User: An arginine juts from a helix of cytochrome b-c1 complex subunit 7, from Dikarya, and a nanobody is modelled against the surface around it.

Target: MSAPHFASFIIKRPWLYRVFEPISKWYTNAAGYRKLGLKADDLIPEESDIVLQALKRLPPKEAYDRIFRIRRAVQCSVSHQLLPREEQTKPEEDVEYLGPIIREIEAEAKERADLESLSIKKRH

Starting nanobody: QVQLQESGGGLVQAGGSLRLSCAASRSDFSILLSNWYRQPPGMQRELVATIVGATNTEYADSVKGRFTISRDRARNTVYLQMNSLKPEDTGVYYCNALLVNRPTFELHDYWGQGTQVTVSS

Predicted structure:
């Protein structure tokens, strides 16, 4: 299963967009994010408190590198260009670096909720 | 279909302030990063400010210290607070954002239609 496993894609310059309208409207999901130098975990939205907590737990170098990758992807997106092939994310580099931390925090939240449900009563 | 809606532009005297807003029309799309660009009269569009995620920001030297980009996660909205405005800040301001469709991890960039900012001397 090749297509659904890969999210994203990228777009070229605006004037090329007029020539390739169907392609630009349909950003392929075949690991297109890797062509912008991103990792899959870079795409996790920073919208929940759990994700924000997870980001704070990243080692400093990983946190810096993540921001660098996203900013570089911005440059590619704005200019509608891909990274040179040698700079694109390789499959072996696309490691799950944030998901495990998120799952740790979710597990901690569940354990806390379970303990609070066992607290006596006060629940009145 | 997702759209970006810009607001907050207008006419203001030098030294004044404006706040631009850029909102995504759909809540199932998340903003990964957002940019504000401006196009001064007769000139090319230039990057003004970038925000990555919730708090990581970067600014063009010409606006650093005067402009602040920020994000309201609850409203899926990005703001550009523009203080101490100068006549050279005049131009059409465009919002641009990379959005993530959370279920599919699809990325797509969208542009707003632009909002005019005019700073009179």
């Amino acid at each position: 299963m090749s297509a659904p496993h890969f999210a994203s894609f990228i777009i070229k310059r605006p004037w090329l967009y007029r020539v390739f309208e169907p392609i630009s409207k349909w950003y392929t999901n075949a690991a297109g994010y890797r062509k912008l130098g991103l990792k899959a975990d870079d795409l996790i939205p920073e919208e929940s408190d759990i994700v924000l907590q997870a980001l704070k737990r990243l080692p400093p170098k990983e946190a810096y590198d993540r921001i660098f990758r996203i900013r570089r992807a911005v440059q590619c997106s704005v200019s509608h260009q891909l990274l040179p092939r040698e700079e694109q994310t390789k499959p072996e580099e696309d490691v799950e670096y944030l998901g495990p931390i998120i799952r740790e925090i979710e597990a901690e939240a569940k354990e806390r909720a379970d303990l609070e449900s066992l607290s006596i009563k006060k629940r009145h | 279909q997702v759209q970006l809606q810009e607001s907050g532009g207008g006419l203001v005297q030098a030294g004044g302030s404006l706040r631009l807003s850029c909102a995504a029309s759909r809540s199932d799309f998340s903003i990964l990063l957002s940019n504000w660009y401006r196009q001064p009269p007769g000139m090319q569009r230039e990057l003004v400010a970038t925000i990555v995620g919730a708090t990581n920001t970067e600014y063009a030297d010409s606006v650093k210290g005067r402009f602040t980009i920020s994000r309201d996660r609850a409203r899926n909205t990005v703001y550009l607070q523009m203080n101490s405005l100068k006549p050279e800040d005049t131009g059409v301001y465009y919002c641009n954002a990379l959005l993530v469709n959370r279920p599919t991890f699809e990325l797509h960039d969208y542009w707003g239609q632009g909002t005019q900012v005019t700073v009179s001397s």

How should I read what follows?

Expert: Structures and binding outcomes alike are computed, not measured. Numbering runs sequentially along each chain, without an antibody scheme. Edits are to the binder, and each trial is compared with the working design, the best so far.

User: Characterise the binding outcome of T50V, A54S and N56Q in CDR2, with R102I in CDR3.

Expert: Impaired binding is predicted. Originally, binder T50 grazes target R71, the helix arginine, while A54 makes a backbone hydrogen bond to target E46. Binder N56 rests on target I67 and hydrogen-bonds to R71, and R102 lies against target P45 and forms a salt bridge with E47. The variant has no reliable pose. Lost polar pairings may matter, but no single edit can be blamed.

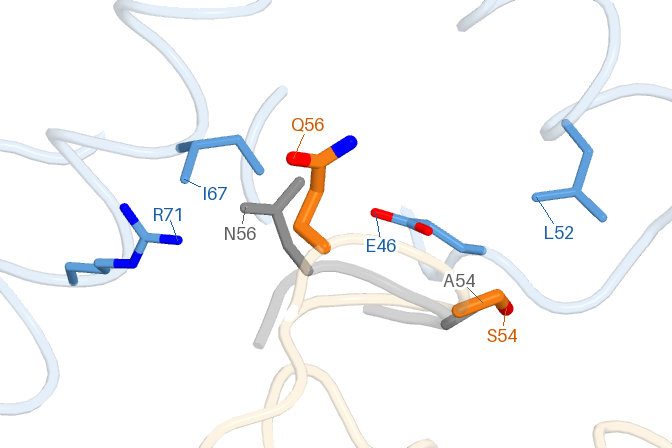
A54S and N56Q, with old side chains gray, new ones orange, and target E46, L52, I67 and R71 blue. In every panel, a dashed line is a polar contact in that particular model; the text goes by what most predictions agree on, which may be fewer bonds.

User: Does I31Y in CDR1 make this a better binder?

Expert: No, it's predicted to be no different. The isoleucine only brushes target E47 and the tyrosine finds no lasting partner, so this position seems peripheral.

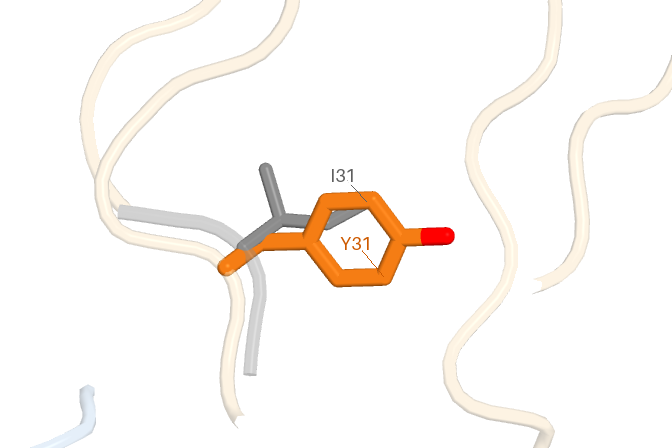
I31Y, with no target residue near enough to draw.

User: Suppose someone swapped in F105W in CDR3. Would that be an upgrade?

Expert: No, more of a wash in the predictions. Either ring sits against target L43. The pose moves, bringing binder T50 onto target V74 and binder W111 onto target H80, while binder N56 leaves target I67 and binder L107 leaves target L43. These exchanges may cancel.

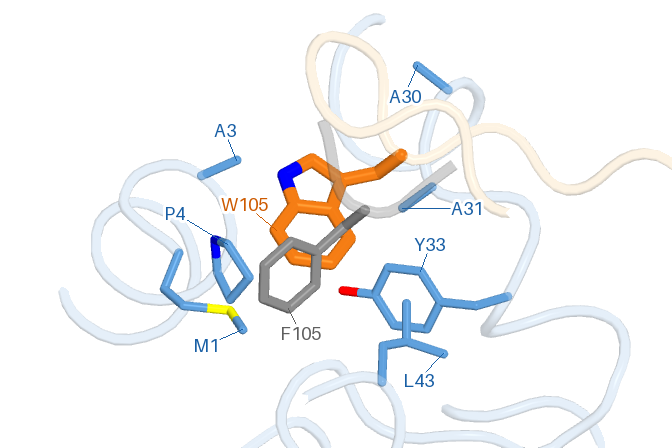
F105W near target A30, Y33 and L43.

User: Characterise the outcome of T50D and T57N in CDR2, with L107E and H108Y in CDR3.

Expert: Weaker predicted binding. Beforehand, binder T50 and T57 skim target R71, binder L107 nestles against target Y33 and L43, and binder H108 meets target Y27. Afterwards, no dependable pose emerges. A charged glutamate plausibly suits the leucine's greasy patch poorly, though that edit isn't isolated.

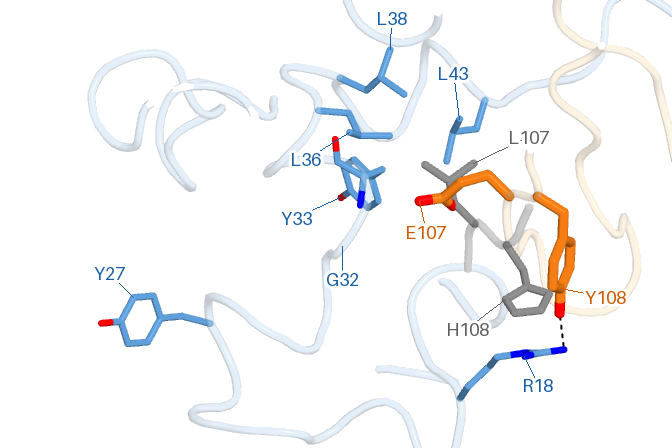
L107E and H108Y near target Y27, Y33 and L43.

User: Does E106Y in CDR3 improve the binder?

Expert: No, computed binding is about the same. The pose shifts, but neither glutamate nor tyrosine holds a consistent target contact here.

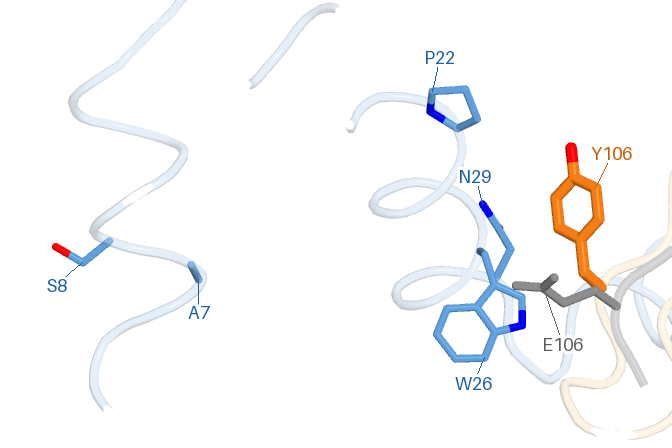
E106Y near target P22, W26 and N29.

User: Would swapping in D109S, also in CDR3, be an upgrade?

Expert: No, a predicted wash. The aspartate lightly touches target Y27, S77 and H80, while the serine, in an altered pose, only grazes S77. The charge seems dispensable.

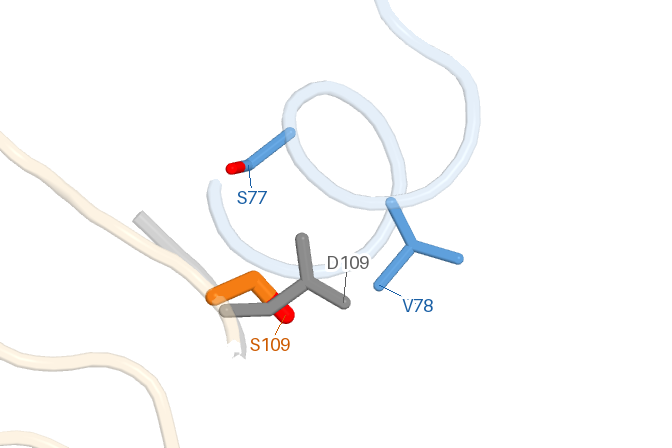
D109S near target S77 and V78, with the old binder overlaid on the new pose.

User: Characterise the outcome of A54P.

Expert: Binding is predicted to suffer. Alanine's backbone hydrogen-bonds to E46 in a target loop, whereas the proline variant can't be placed with confidence. Proline lacks an amide hydrogen and restricts the backbone, either of which could disrupt that bond.

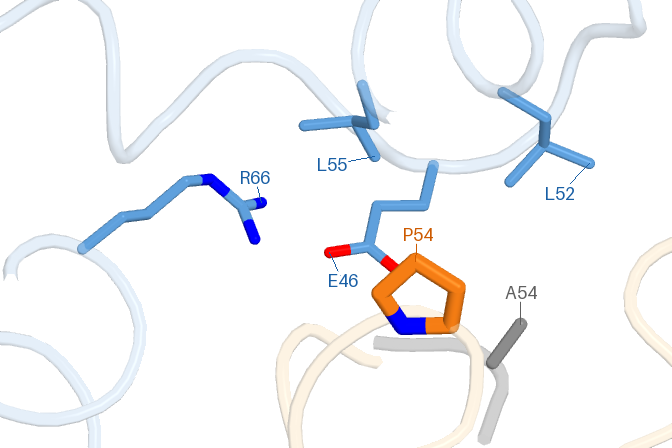
A54P near target E46 and L52.

User: Does L107F make it a better binder?

Expert: No, it's expected to bind much the same. Leucine contacts target Y33 and L43; phenylalanine keeps Y33 and trades L43 for G32, L36 and L38. This nonpolar patch apparently accepts either shape.

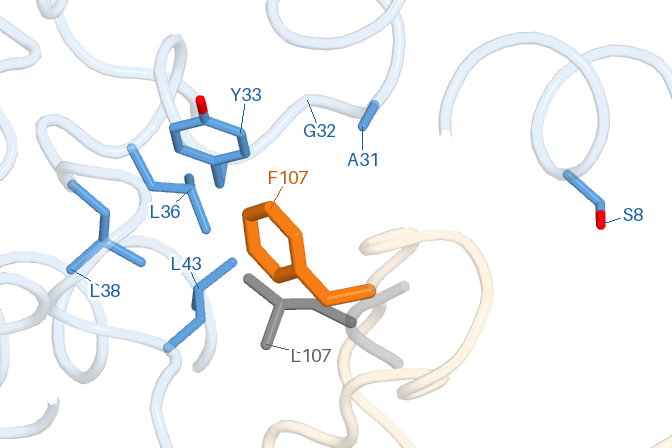
L107F among target G32, Y33, L36, L38 and L43.

User: Suppose N35D went into CDR1, and N96G, E106D and D109L into CDR3. An upgrade?

Expert: No, the predictions come out level. In a shifted pose, binder position 35 still skims target V74, position 96 loses its faint touch on V78, and position 106 now brushes A30. Leucine at 109 settles against target S77 more fully than aspartate does. Most of these contacts are marginal, and small gains could mask small losses.

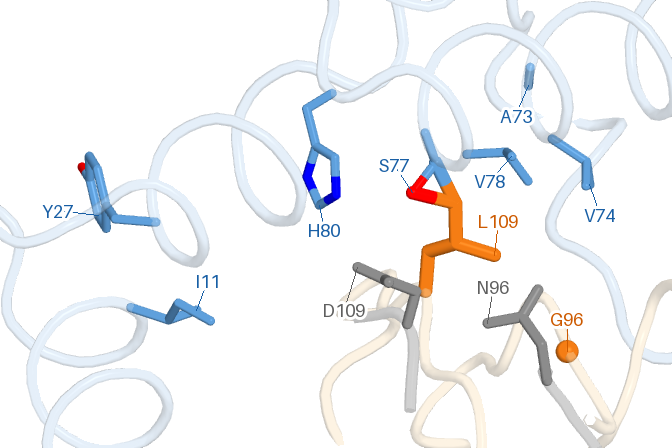
D109L and N96G near target V74, S77, V78 and H80.

User: Characterise the outcome of T50I.

Expert: Unchanged predicted binding, though with doubt. Threonine only grazes target R71, and the isoleucine variant yields no trustworthy pose from which to read contacts. The starting sequence remains the working design.

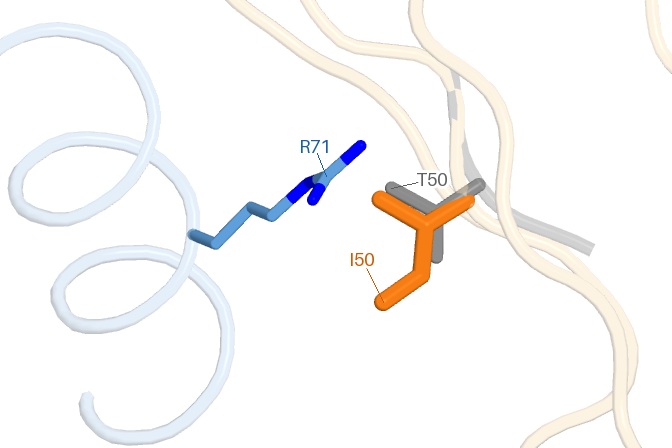
T50I beside target R71.

User: Does L33A in CDR1 make this a better binder?

Expert: Yes, a far better one by prediction. Leucine presses on I70 and V74 of the target helix, which alanine hardly reaches. The pose shifts, with binder L32 gaining target I70 and binder L107 leaving target L43. Less contact helping suggests that leucine's bulk keeps the nanobody from seating well. L33A enters the working design.

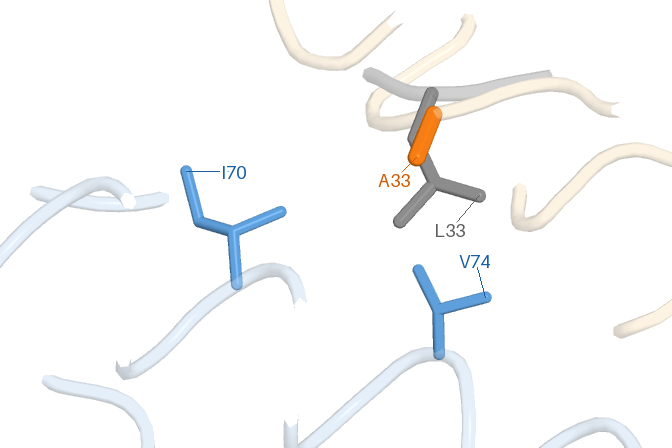
L33A facing target I70 and V74.

User: Suppose someone swapped in F105R. Would that be an upgrade?

Expert: Yes, a predicted upgrade. In the current pose, phenylalanine lies against target Y33, A40 and L43, and arginine keeps Y33 and L43. Its long stem can cover nonpolar groups while its charged tip stays in water, but the contacts don't explain the gain. F105R is carried forward.

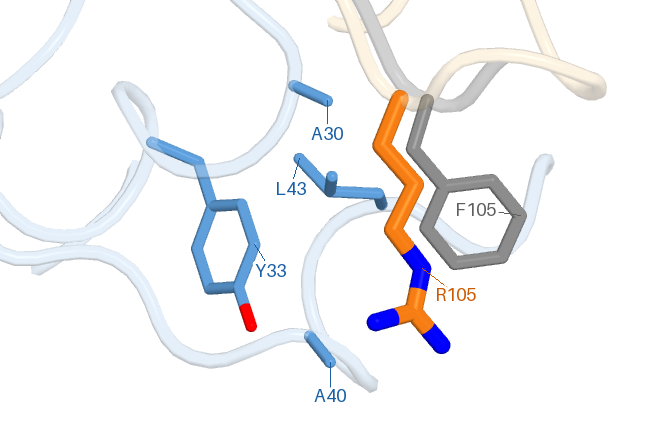
F105R near target Y33, A40 and L43, with the old binder overlaid on the new pose.

User: Characterise the outcome of V52T and A54L in CDR2, with L98F and D109L in CDR3.

Expert: Improved binding is predicted. At binder position 52, threonine keeps valine's contacts with target I70 and R71, reaches I67, and adds a hydrogen bond to R71, as a hydroxyl allows. Leucine at 54 preserves the backbone bond to target E46 and also meets target L52. Phenylalanine at 98 extends leucine's contact with target A73 and V74 to L36, L38 and S77, spanning a mostly nonpolar surface.

There are losses too. Binder D109 by now lies against target W26 and S77, with a backbone hydrogen bond to the former and another bond to the latter; leucine instead leans on S77 and V78. Binder L32 leaves target I70, and binder R105 leaves target L43. Broader nonpolar coverage may outweigh this, but the credit belongs to the group, which joins the working design.

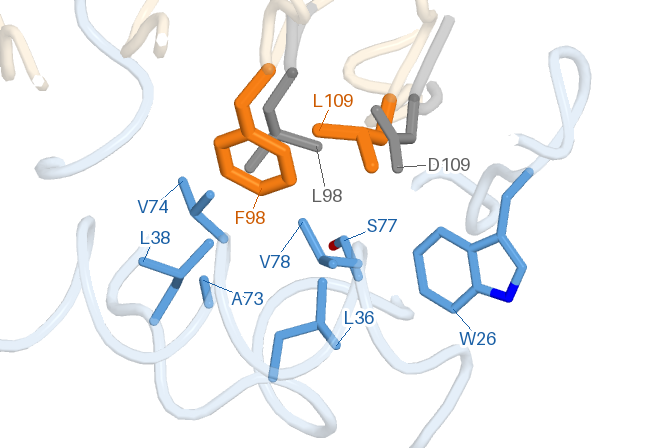
L98F and D109L near target W26, L36, L38, A73, V74, S77 and V78.

User: Does R102L make it a better binder?

Expert: No, modelled binding is no different. Arginine here rests on target P45, no longer showing its starting salt bridge to E47, so its charge may matter little. Leucine touches P45 and L43, and binder R105 picks up target Y33 and L43, without net benefit. R102 stays.

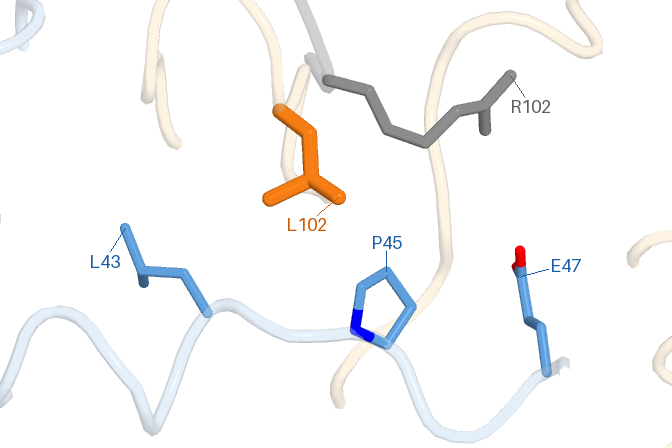
R102L near target L43, P45 and E47.

User: Would T50I be an upgrade on this working design?

Expert: No, a wash by prediction. Both side chains merely skim target R71, suggesting a position at the interface's edge. Binder R105 regains target L43, to no evident effect, and T50 stays.

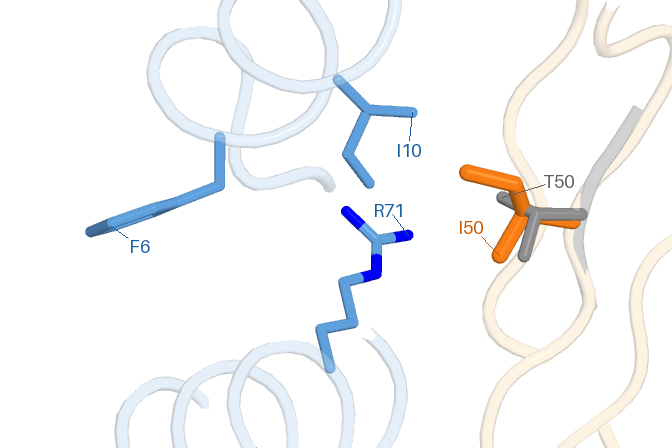
T50I near target F6, I10 and R71.

User: Which design comes out best, and what does this target want?

Expert: The best carries L33A, V52T, A54L, L98F, F105R and D109L. Its predicted binding is far better than the start's, and its modelled interface is confident.

Final nanobody: QVQLQESGGGLVQAGGSLRLSCAASRSDFSILASNWYRQPPGMQRELVATITGLTNTEYADSVKGRFTISRDRARNTVYLQMNSLKPEDTGVYYCNAFLVNRPTRELHLYWGQGTQVTVSS

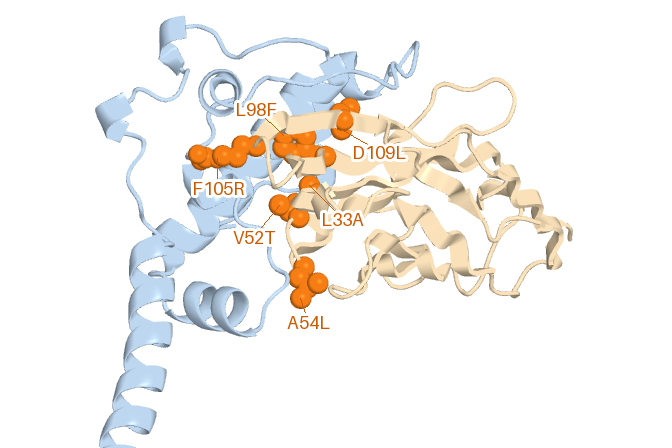
The whole final complex, with the target pale blue, the binder pale orange, and side chains that differ from the start as orange spheres.

The predictions favor a small side chain at binder position 33, opposite target I70 and V74, the clearest lesson from a single edit. They also prefer arginine to phenylalanine at 105, for unclear reasons.

Around target R71, the favored design offers hydrogen bonds from binder T52 and N56 and a salt bridge from E58. On the target's acidic stretch, binder S30 hydrogen-bonds to E47, framework R73 pairs with D49, and the backbone of binder L54 holds E46. Nonpolar side chains cover much of the rest: binder F98 across target L36, L38, A73 and V74, binder L32 and V100 on target L43, binder L107 on target Y33, and binder L109 and W111 on target V78. The edits at 52, 54, 98 and 109 are supported as a set.

The predictions argue against leucine's bulk at binder position 33, proline at 54 and, more tentatively, an acid at 107 or changing N56 and R102 together. Single edits at 31, 50 and 106 offer little.